# Designing a minibinder for a Cry22Aa Ig-like domain-containing protein

The starting design was a 79-residue minibinder built from three helices. Its target was the pesticidal crystal protein Cry22Aa Ig-like domain-containing protein from an unclassified Bacteroidota bacterium. All structures and binding outcomes described here were computed, and none came from an assay.

Target sequence: MKHCFNSFLGCLIVCLMISCNKTEDPSDTIQPFITMKGDNPVWIRVGEAYTEPGAHAWDVNELGDTISISNMLTIDNNVNTDIIGGYRVIYNVKDASGNEAKPVVRNVYVNIF

Starting binder sequence: QNYKEELEEINERLLDIVDNPSPRYREDLEELYDDVEGFLDEARNDPDFDYSDPGYNKPAVIAQAEHNLQKIEELLAAA

On binder helix 1, Asn11, Leu14, Leu15 and Val18 gathered around the target's terminal Ile112 and Phe113. On helix 3, Ala63 and Gln64 lay against target Trp43 and Tyr109, with Gln64 also reaching Gly85. Binder His67 rested on Trp43 and Asn111 and hydrogen-bonded to the backbone of Phe113, whose ring also met binder Lys71. From the loop before helix 3, Tyr56 covered target Gly85 and hydrogen-bonded to the backbone of Ile84.

Each round made substitutions in the best binder so far, the parent sequence, and was compared with it.

## Round 1: Asn11Val + His67Val

After Asn11Val + His67Val, the predicted affinity for the target was far lower. The variant could not be placed reliably, so its contacts are unknown. Valine lacks the ring that His67 had laid on target Trp43 and cannot form its hydrogen bond to Phe113. That may explain the loss, though the change at 11, beside target Ile112, could also have contributed. Both substitutions were dropped.

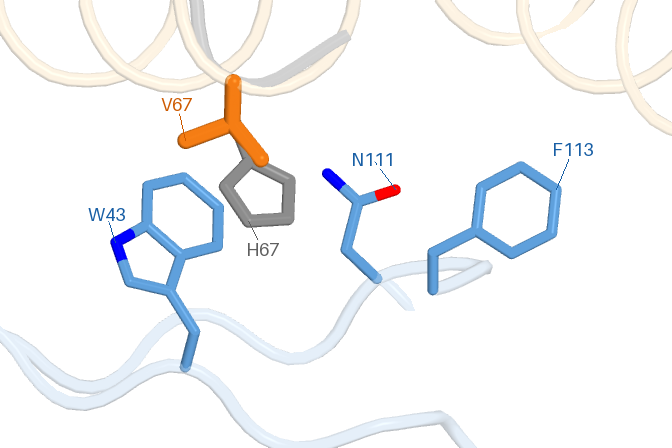
His67Val near target Trp43, Asn111 and Phe113, with the variant laid onto the earlier pose, the old side chain gray, the new one orange and target residues blue. Here and below, any dashes link polar atoms that lie close in one sampled model; a bond that most other predictions lack is treated as absent in the text.

## Round 2: Ala63Lys

What Ala63Lys did was sharply reduce predicted binding. The alanine's methyl group had fitted against target Trp43 and Tyr109, and with lysine no dependable pose emerged. The space beside those rings probably could not hold a long, charged side chain. Ala63 stayed.

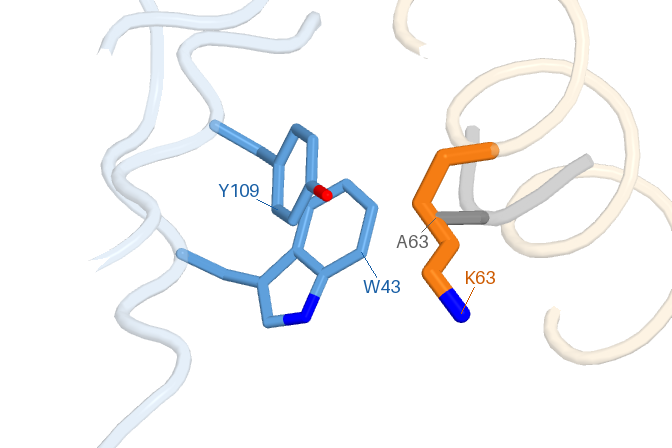
Ala63Lys beside target Trp43 and Tyr109.

## Round 3: Pro59Leu

The Pro59Leu variant's modelled grip on the target was looser than before. Like proline, leucine only grazed target Tyr109 from helix 3. Further along, binder Gln64 lost contact with Tyr109 and His67 with Asn111, suggesting that the helix had shifted with nothing gained in return. The parent sequence was kept.

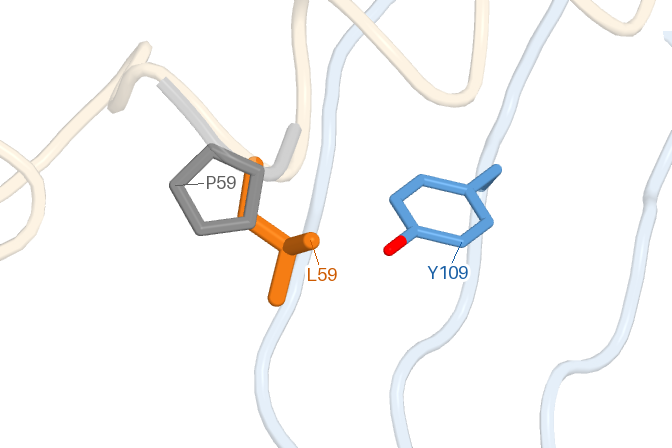
Pro59Leu beside target Tyr109.

## Round 4: Gly55His

Given Gly55His, the variant was expected to surpass the parent sequence in binding. Gly55, in the binder loop, had only brushed target Gly85 and Gly86. Histidine lay against Tyr87 and hydrogen-bonded to the Gly86 backbone through both its main chain and its side chain, while binder Tyr56 settled against Ile84.

Glycine leaves a strand's backbone accessible, and pairing with it probably anchored the loop. The gain came even though the same Gln64 and His67 contacts disappeared as in round 3, so their loss alone need not be costly. This variant became the parent sequence.

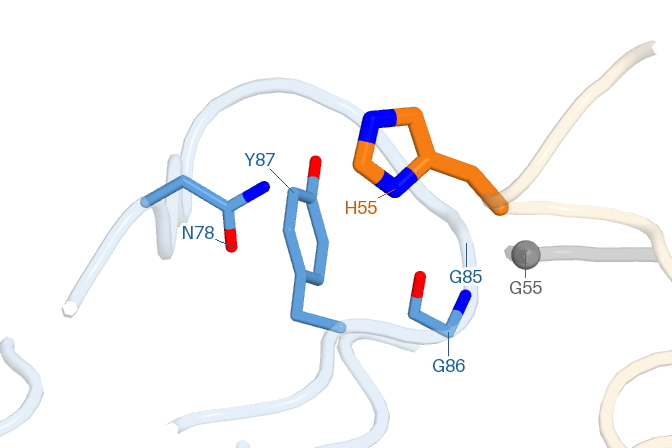
Gly55His with target Asn78, Gly85, Gly86 and Tyr87.

## Round 5: Glu8Leu

After Glu8Leu, the computed affinity was lower. Neither side chain made lasting contact with the target from this position on helix 1, so the contacts did not explain the result. Glu8 was retained.

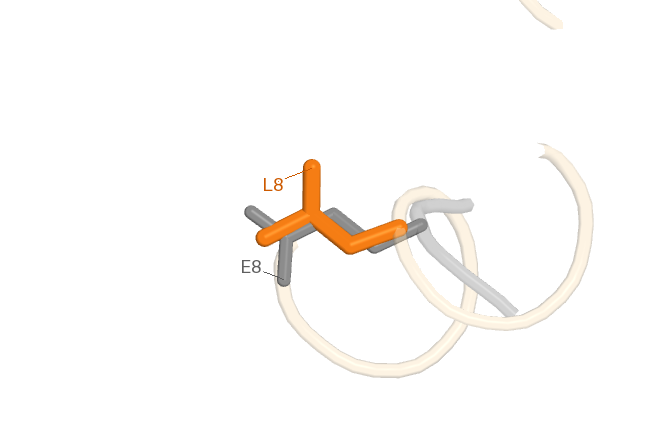
Glu8Leu, with no target residue near enough to be drawn.

## Round 6: Tyr56Phe + Pro59Glu

Together, Tyr56Phe + Pro59Glu boosted predicted binding. Phenylalanine still covered target Ile84 and Gly85 but lacked the hydroxyl that had bonded to the Ile84 backbone, so that bond appeared dispensable. Glu59 lightly touched target Asn107 as well as Tyr109. Glutamate often suits the start of a helix and tolerates exposure to water, but the gain could not be assigned to either substitution. Both were carried forward.

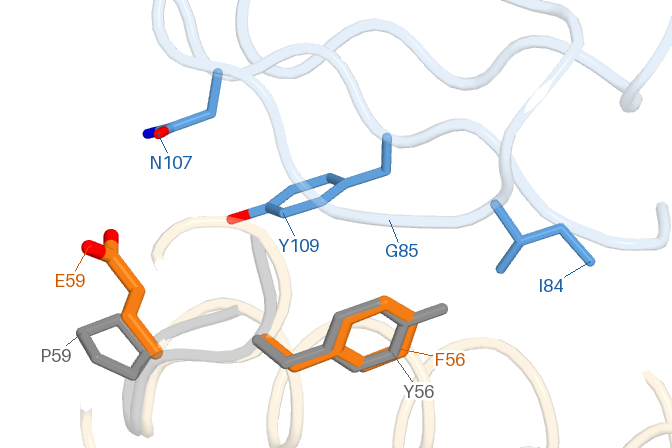
Tyr56Phe and Pro59Glu with target Ile84, Gly85, Asn107 and Tyr109.

## Round 7: Lys58Arg + Gln64Leu

The Lys58Arg + Gln64Leu variant was predicted to hold the target more loosely than before. Position 58 stayed clear of the target with either residue. Leu64 kept glutamine's contacts with target Trp43 and Gly85 and added Ile84, a reasonable neighbor for a hydrophobic side chain. However, the binder adopted a different pose, so the loss could not be pinned on local chemistry. Neither substitution was kept.

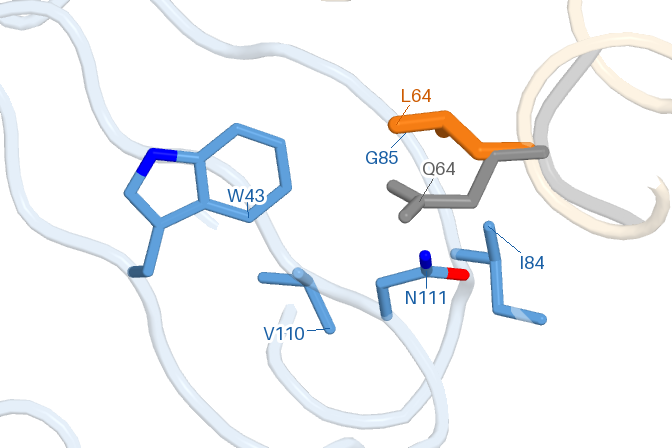
Gln64Leu among target Trp43, Ile84, Gly85, Val110 and Asn111, with the old binder laid onto the new pose.

## Round 8: Glu8Leu

Given Glu8Leu, now on the newer parent sequence, the variant was expected to bind about equally well. Leucine just reached target Ile84, which glutamate had not, but so glancing a contact apparently added little. Glu8 remained.

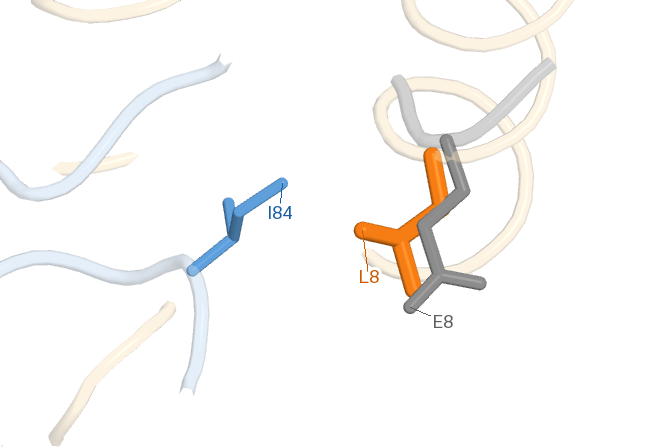
Glu8Leu near target Ile84.

## Round 9: Ala63Gly + Gln64Arg

After Ala63Gly + Gln64Arg, the predicted affinity was much lower. Without the methyl group, position 63 lost target Tyr109 and only skimmed Trp43. Arg64 kept Trp43 and Gly85 and gained a hydrogen bond to Asn111, yet that did not rescue the pair. Glycine may have left a gap and loosened the helix, or arginine's charge may have been poorly accommodated. Both were discarded.

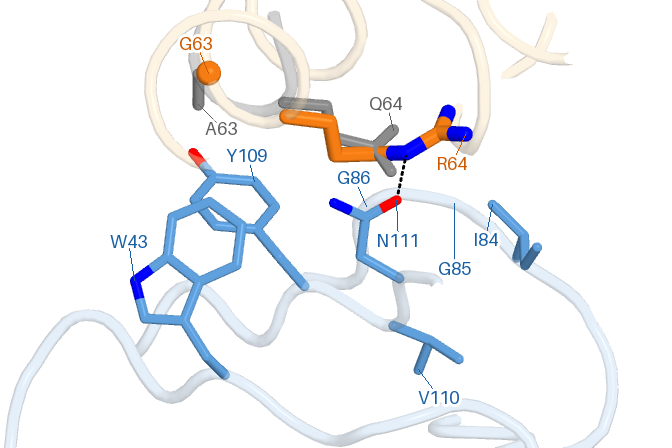
Ala63Gly and Gln64Arg with target residues including Trp43, Gly85, Tyr109 and Asn111.

## Round 10: His67Tyr + Lys71Val

His67Tyr + Lys71Val greatly reduced predicted binding, and no trustworthy pose was found. Tyrosine may have been too long to sit on target Trp43 and reproduce histidine's bond to the Phe113 backbone. Valine also shortened the side chain that had lain along Phe113, and this round could not separate the two effects. The parent sequence stood.

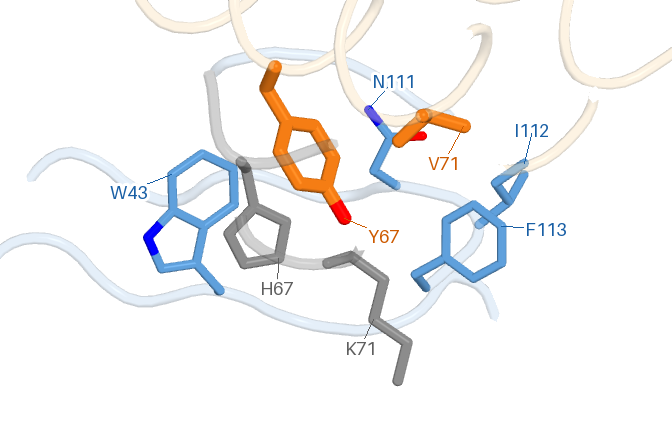
His67Tyr and Lys71Val with target Trp43, Asn111, Ile112 and Phe113.

## Round 11: Phe56Tyr + Glu59Gln + His67Gln

With Phe56Tyr + Glu59Gln + His67Gln, the modelled grip was looser than before. Tyr56 regained its hydrogen bond to the target's Ile84 backbone, and Gln59 brushed Asn107 and Tyr109 as glutamate had. Gln67 stayed on Trp43 but bonded to Asn111 instead of the Phe113 backbone. A flexible amide may cover tryptophan less well than a ring does, although any of the three changes could have been responsible. None was kept.

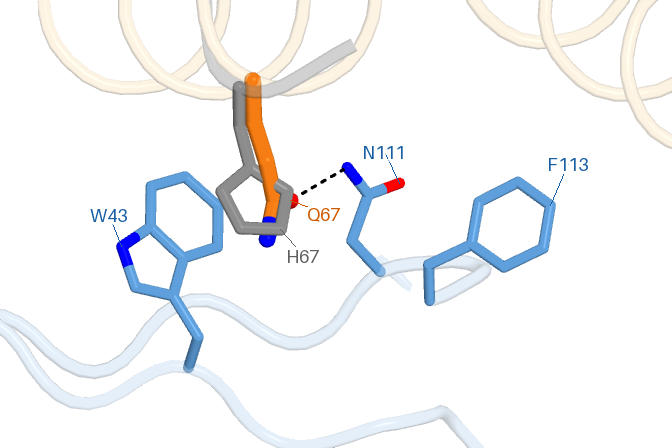
His67Gln with target Trp43, Asn111 and Phe113.

## Round 12: Glu73Arg

The Glu73Arg variant was expected to roughly match the parent sequence in binding. This helix 3 position did not engage the target before or after, which probably explains why reversing its charge mattered so little. Glu73 was left in place.

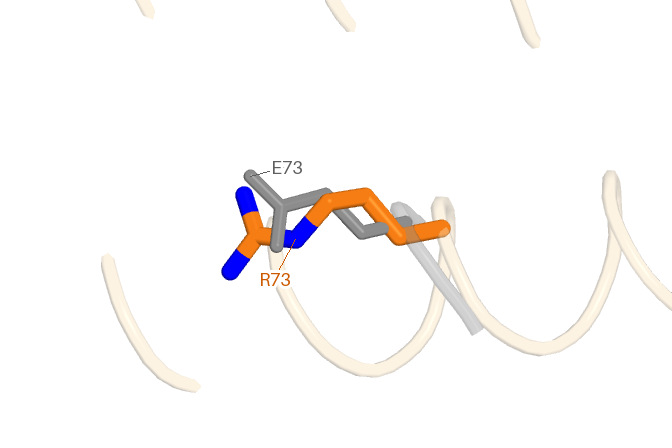
Glu73Arg, with no target residue close enough to appear.

## Round 13: Asn11Met + His55Tyr

After Asn11Met + His55Tyr, the computed affinity was higher. Asn11 had touched target Ile112, and the longer, nonpolar methionine reached Ile84 as well. Tyr55 gave up histidine's side-chain bond to Gly86 but preserved the main-chain pairing and the contact with Tyr87.

Binder Gln64 also moved, leaving Trp43 and Gly85 to hydrogen-bond with Asn111 and the Val110 backbone. The benefit could have come from either substitution or from this rearrangement. The pair entered the parent sequence.

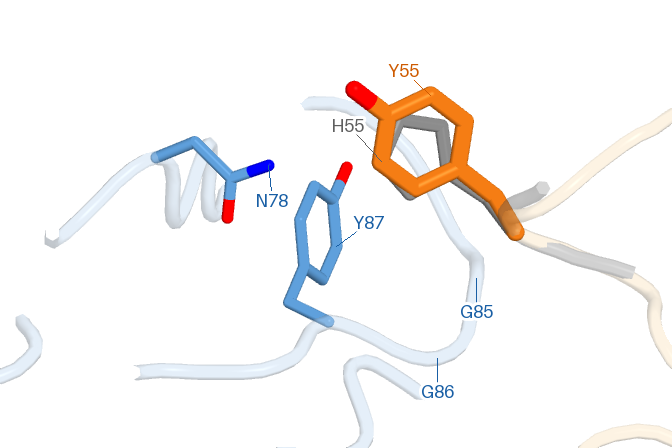
His55Tyr with target Asn78, Gly85, Gly86 and Tyr87.

## Round 14: Met11Asn + Asn68Asp

What Met11Asn + Asn68Asp did was cut predicted binding severely. Binder Asn68, on helix 3, had been hydrogen-bonded to target Asn111, whereas aspartate only grazed Asn111 and Ile112. Asn11 lost Ile84 but made its own bond to Asn111. Binder Gln64 lost its bonds to Val110 and Asn111 and returned to Trp43, and His67 came off Asn111.

Aspartate has no side-chain hydrogen to donate and brings a negative charge, so it may have disrupted the polar network around Asn111. Both substitutions were rejected.

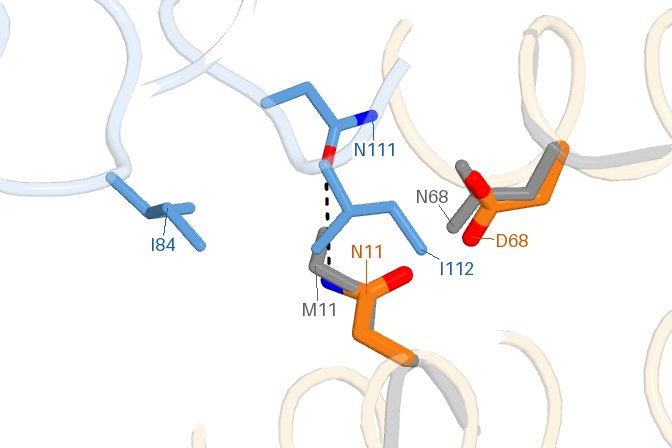
Met11Asn and Asn68Asp with target Ile84, Asn111 and Ile112.

## Round 15: Met11Asn + Gln64Leu + Leu76Ile

The Met11Asn + Gln64Leu + Leu76Ile variant had a tighter predicted grip than before. Leu64 lay across target Gly85, Tyr109 and Asn111, giving up glutamine's side-chain hydrogen bonds but bonding to Asn111 through its own backbone. Asn11 touched only Ile112, and position 76 remained away from the target. Elsewhere, binder Leu15 reached Phe113, and His67 traded its Phe113 bond for one to Asn111.

Leucine plausibly suited this flat, partly aromatic patch, but it had also appeared in the unsuccessful round 7, so any benefit seemed to depend on context. Since Met11Asn was tolerated here, Asn68Asp became the likelier cause of the loss in round 14. All three substitutions were carried forward.

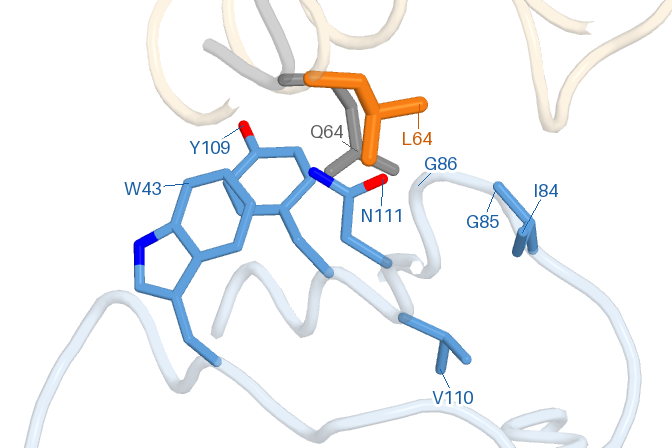
Gln64Leu with target residues including Trp43, Gly85, Tyr109 and Asn111.

## Round 16: Glu42Asp + Tyr55His

Given Glu42Asp + Tyr55His, the variant was expected to bind about as well as the parent sequence. Position 42, on helix 2, was outside the interface. His55 lost a hydrogen bond that Tyr55 had by then formed with target Asn78, but regained its side-chain bond to the Gly86 backbone. Both rings kept the main-chain pairing and the Tyr87 contact, which were probably what mattered most. The parent sequence was unchanged.

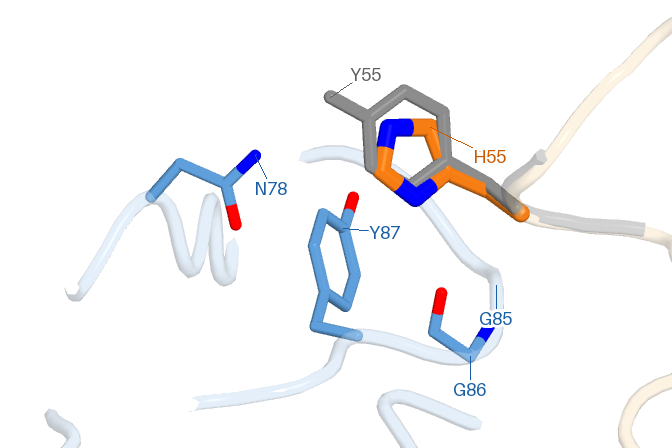
Tyr55His with target Asn78, Gly85, Gly86 and Tyr87.

## Round 17: His67Arg + Lys71Tyr

After His67Arg + Lys71Tyr, the predicted affinity was lower. Arg67 still leaned on target Trp43 but lost the hydrogen bond to Asn111, while Tyr71 met Phe113 as lysine had. The missing bond was a plausible cause, though the added bulk at either position may have contributed. Both were dropped.

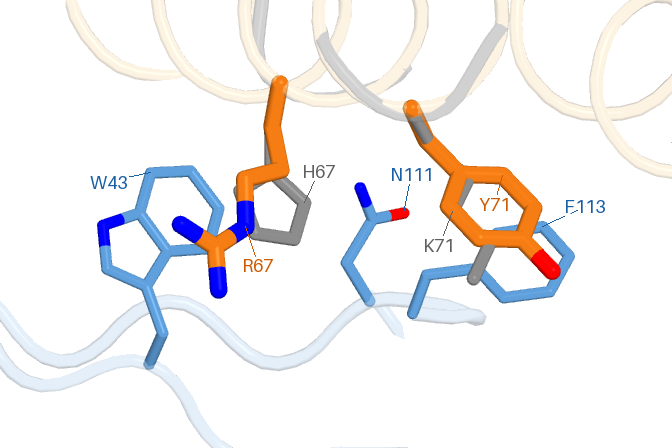
His67Arg and Lys71Tyr with target Trp43, Asn111 and Phe113.

## Round 18: Phe56Lys + Lys71Val

Phe56Lys + Lys71Val left predicted binding about as it was. Lys56 kept target Ile84, presumably through its aliphatic stem, but lost Gly85, and Val71 still touched Phe113. Binder Leu64 gained Ile84 while Ala63 slipped off Trp43. The tolerance of valine here pointed to His67Tyr as the likelier problem in round 10. The parent sequence was retained.

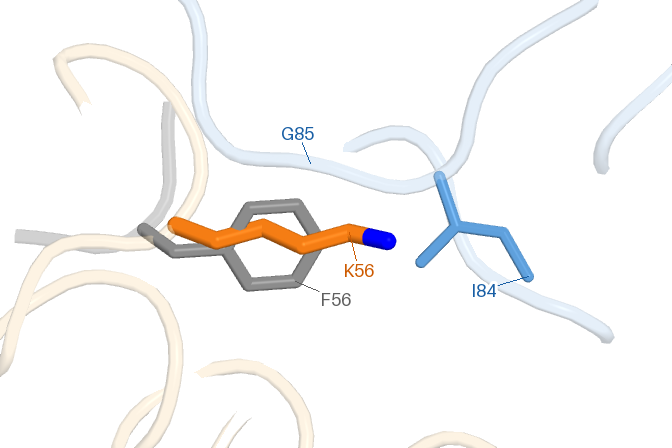
Phe56Lys with target Ile84 and Gly85.

## The final design

The best design came from round 15 and differed from the start by Gly55Tyr + Tyr56Phe + Pro59Glu + Gln64Leu + Leu76Ile. It was predicted to bind far better than the starting design, with a confidently modelled interface.

Final binder sequence: QNYKEELEEINERLLDIVDNPSPRYREDLEELYDDVEGFLDEARNDPDFDYSDPYFNKEAVIALAEHNLQKIEELIAAA

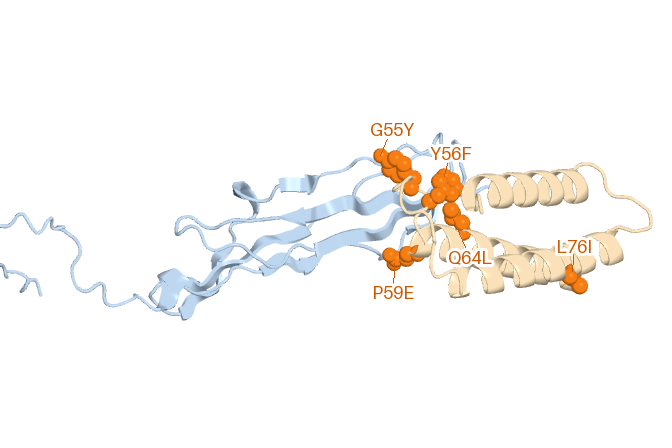
The final complex, with the target pale blue, the binder pale orange and side chains that differ from the start as orange spheres.

## What this target wants from a binder

The predictions favored a binder loop paired with the backbone of target Gly86, with histidine or tyrosine at 55 resting on Tyr87. Gly55His was the only gain traced to a single substitution. Next door, position 56 covered target Ile84 and did not appear to need a hydroxyl.

On helix 3, they favored a small alanine at 63 against target Trp43 and Tyr109, histidine at 67 on Trp43, and a neutral asparagine at 68 bonding to Asn111. Position 64 accepted glutamine or, in the right context, leucine. Binder Leu14, Leu15 and Val18 provided nonpolar cover for target Ile112 and Phe113 but were never varied, while positions 11 and 71 allowed some choice.

The predictions argued against lysine at 63 and, less strongly, leucine at 59. Glycine at 63 with arginine at 64, aspartate at 68 and every replacement of His67 also fared poorly, though these were only tested in combinations. Changes at peripheral or non-contacting positions such as 8 and 73 brought no predicted gain on their own.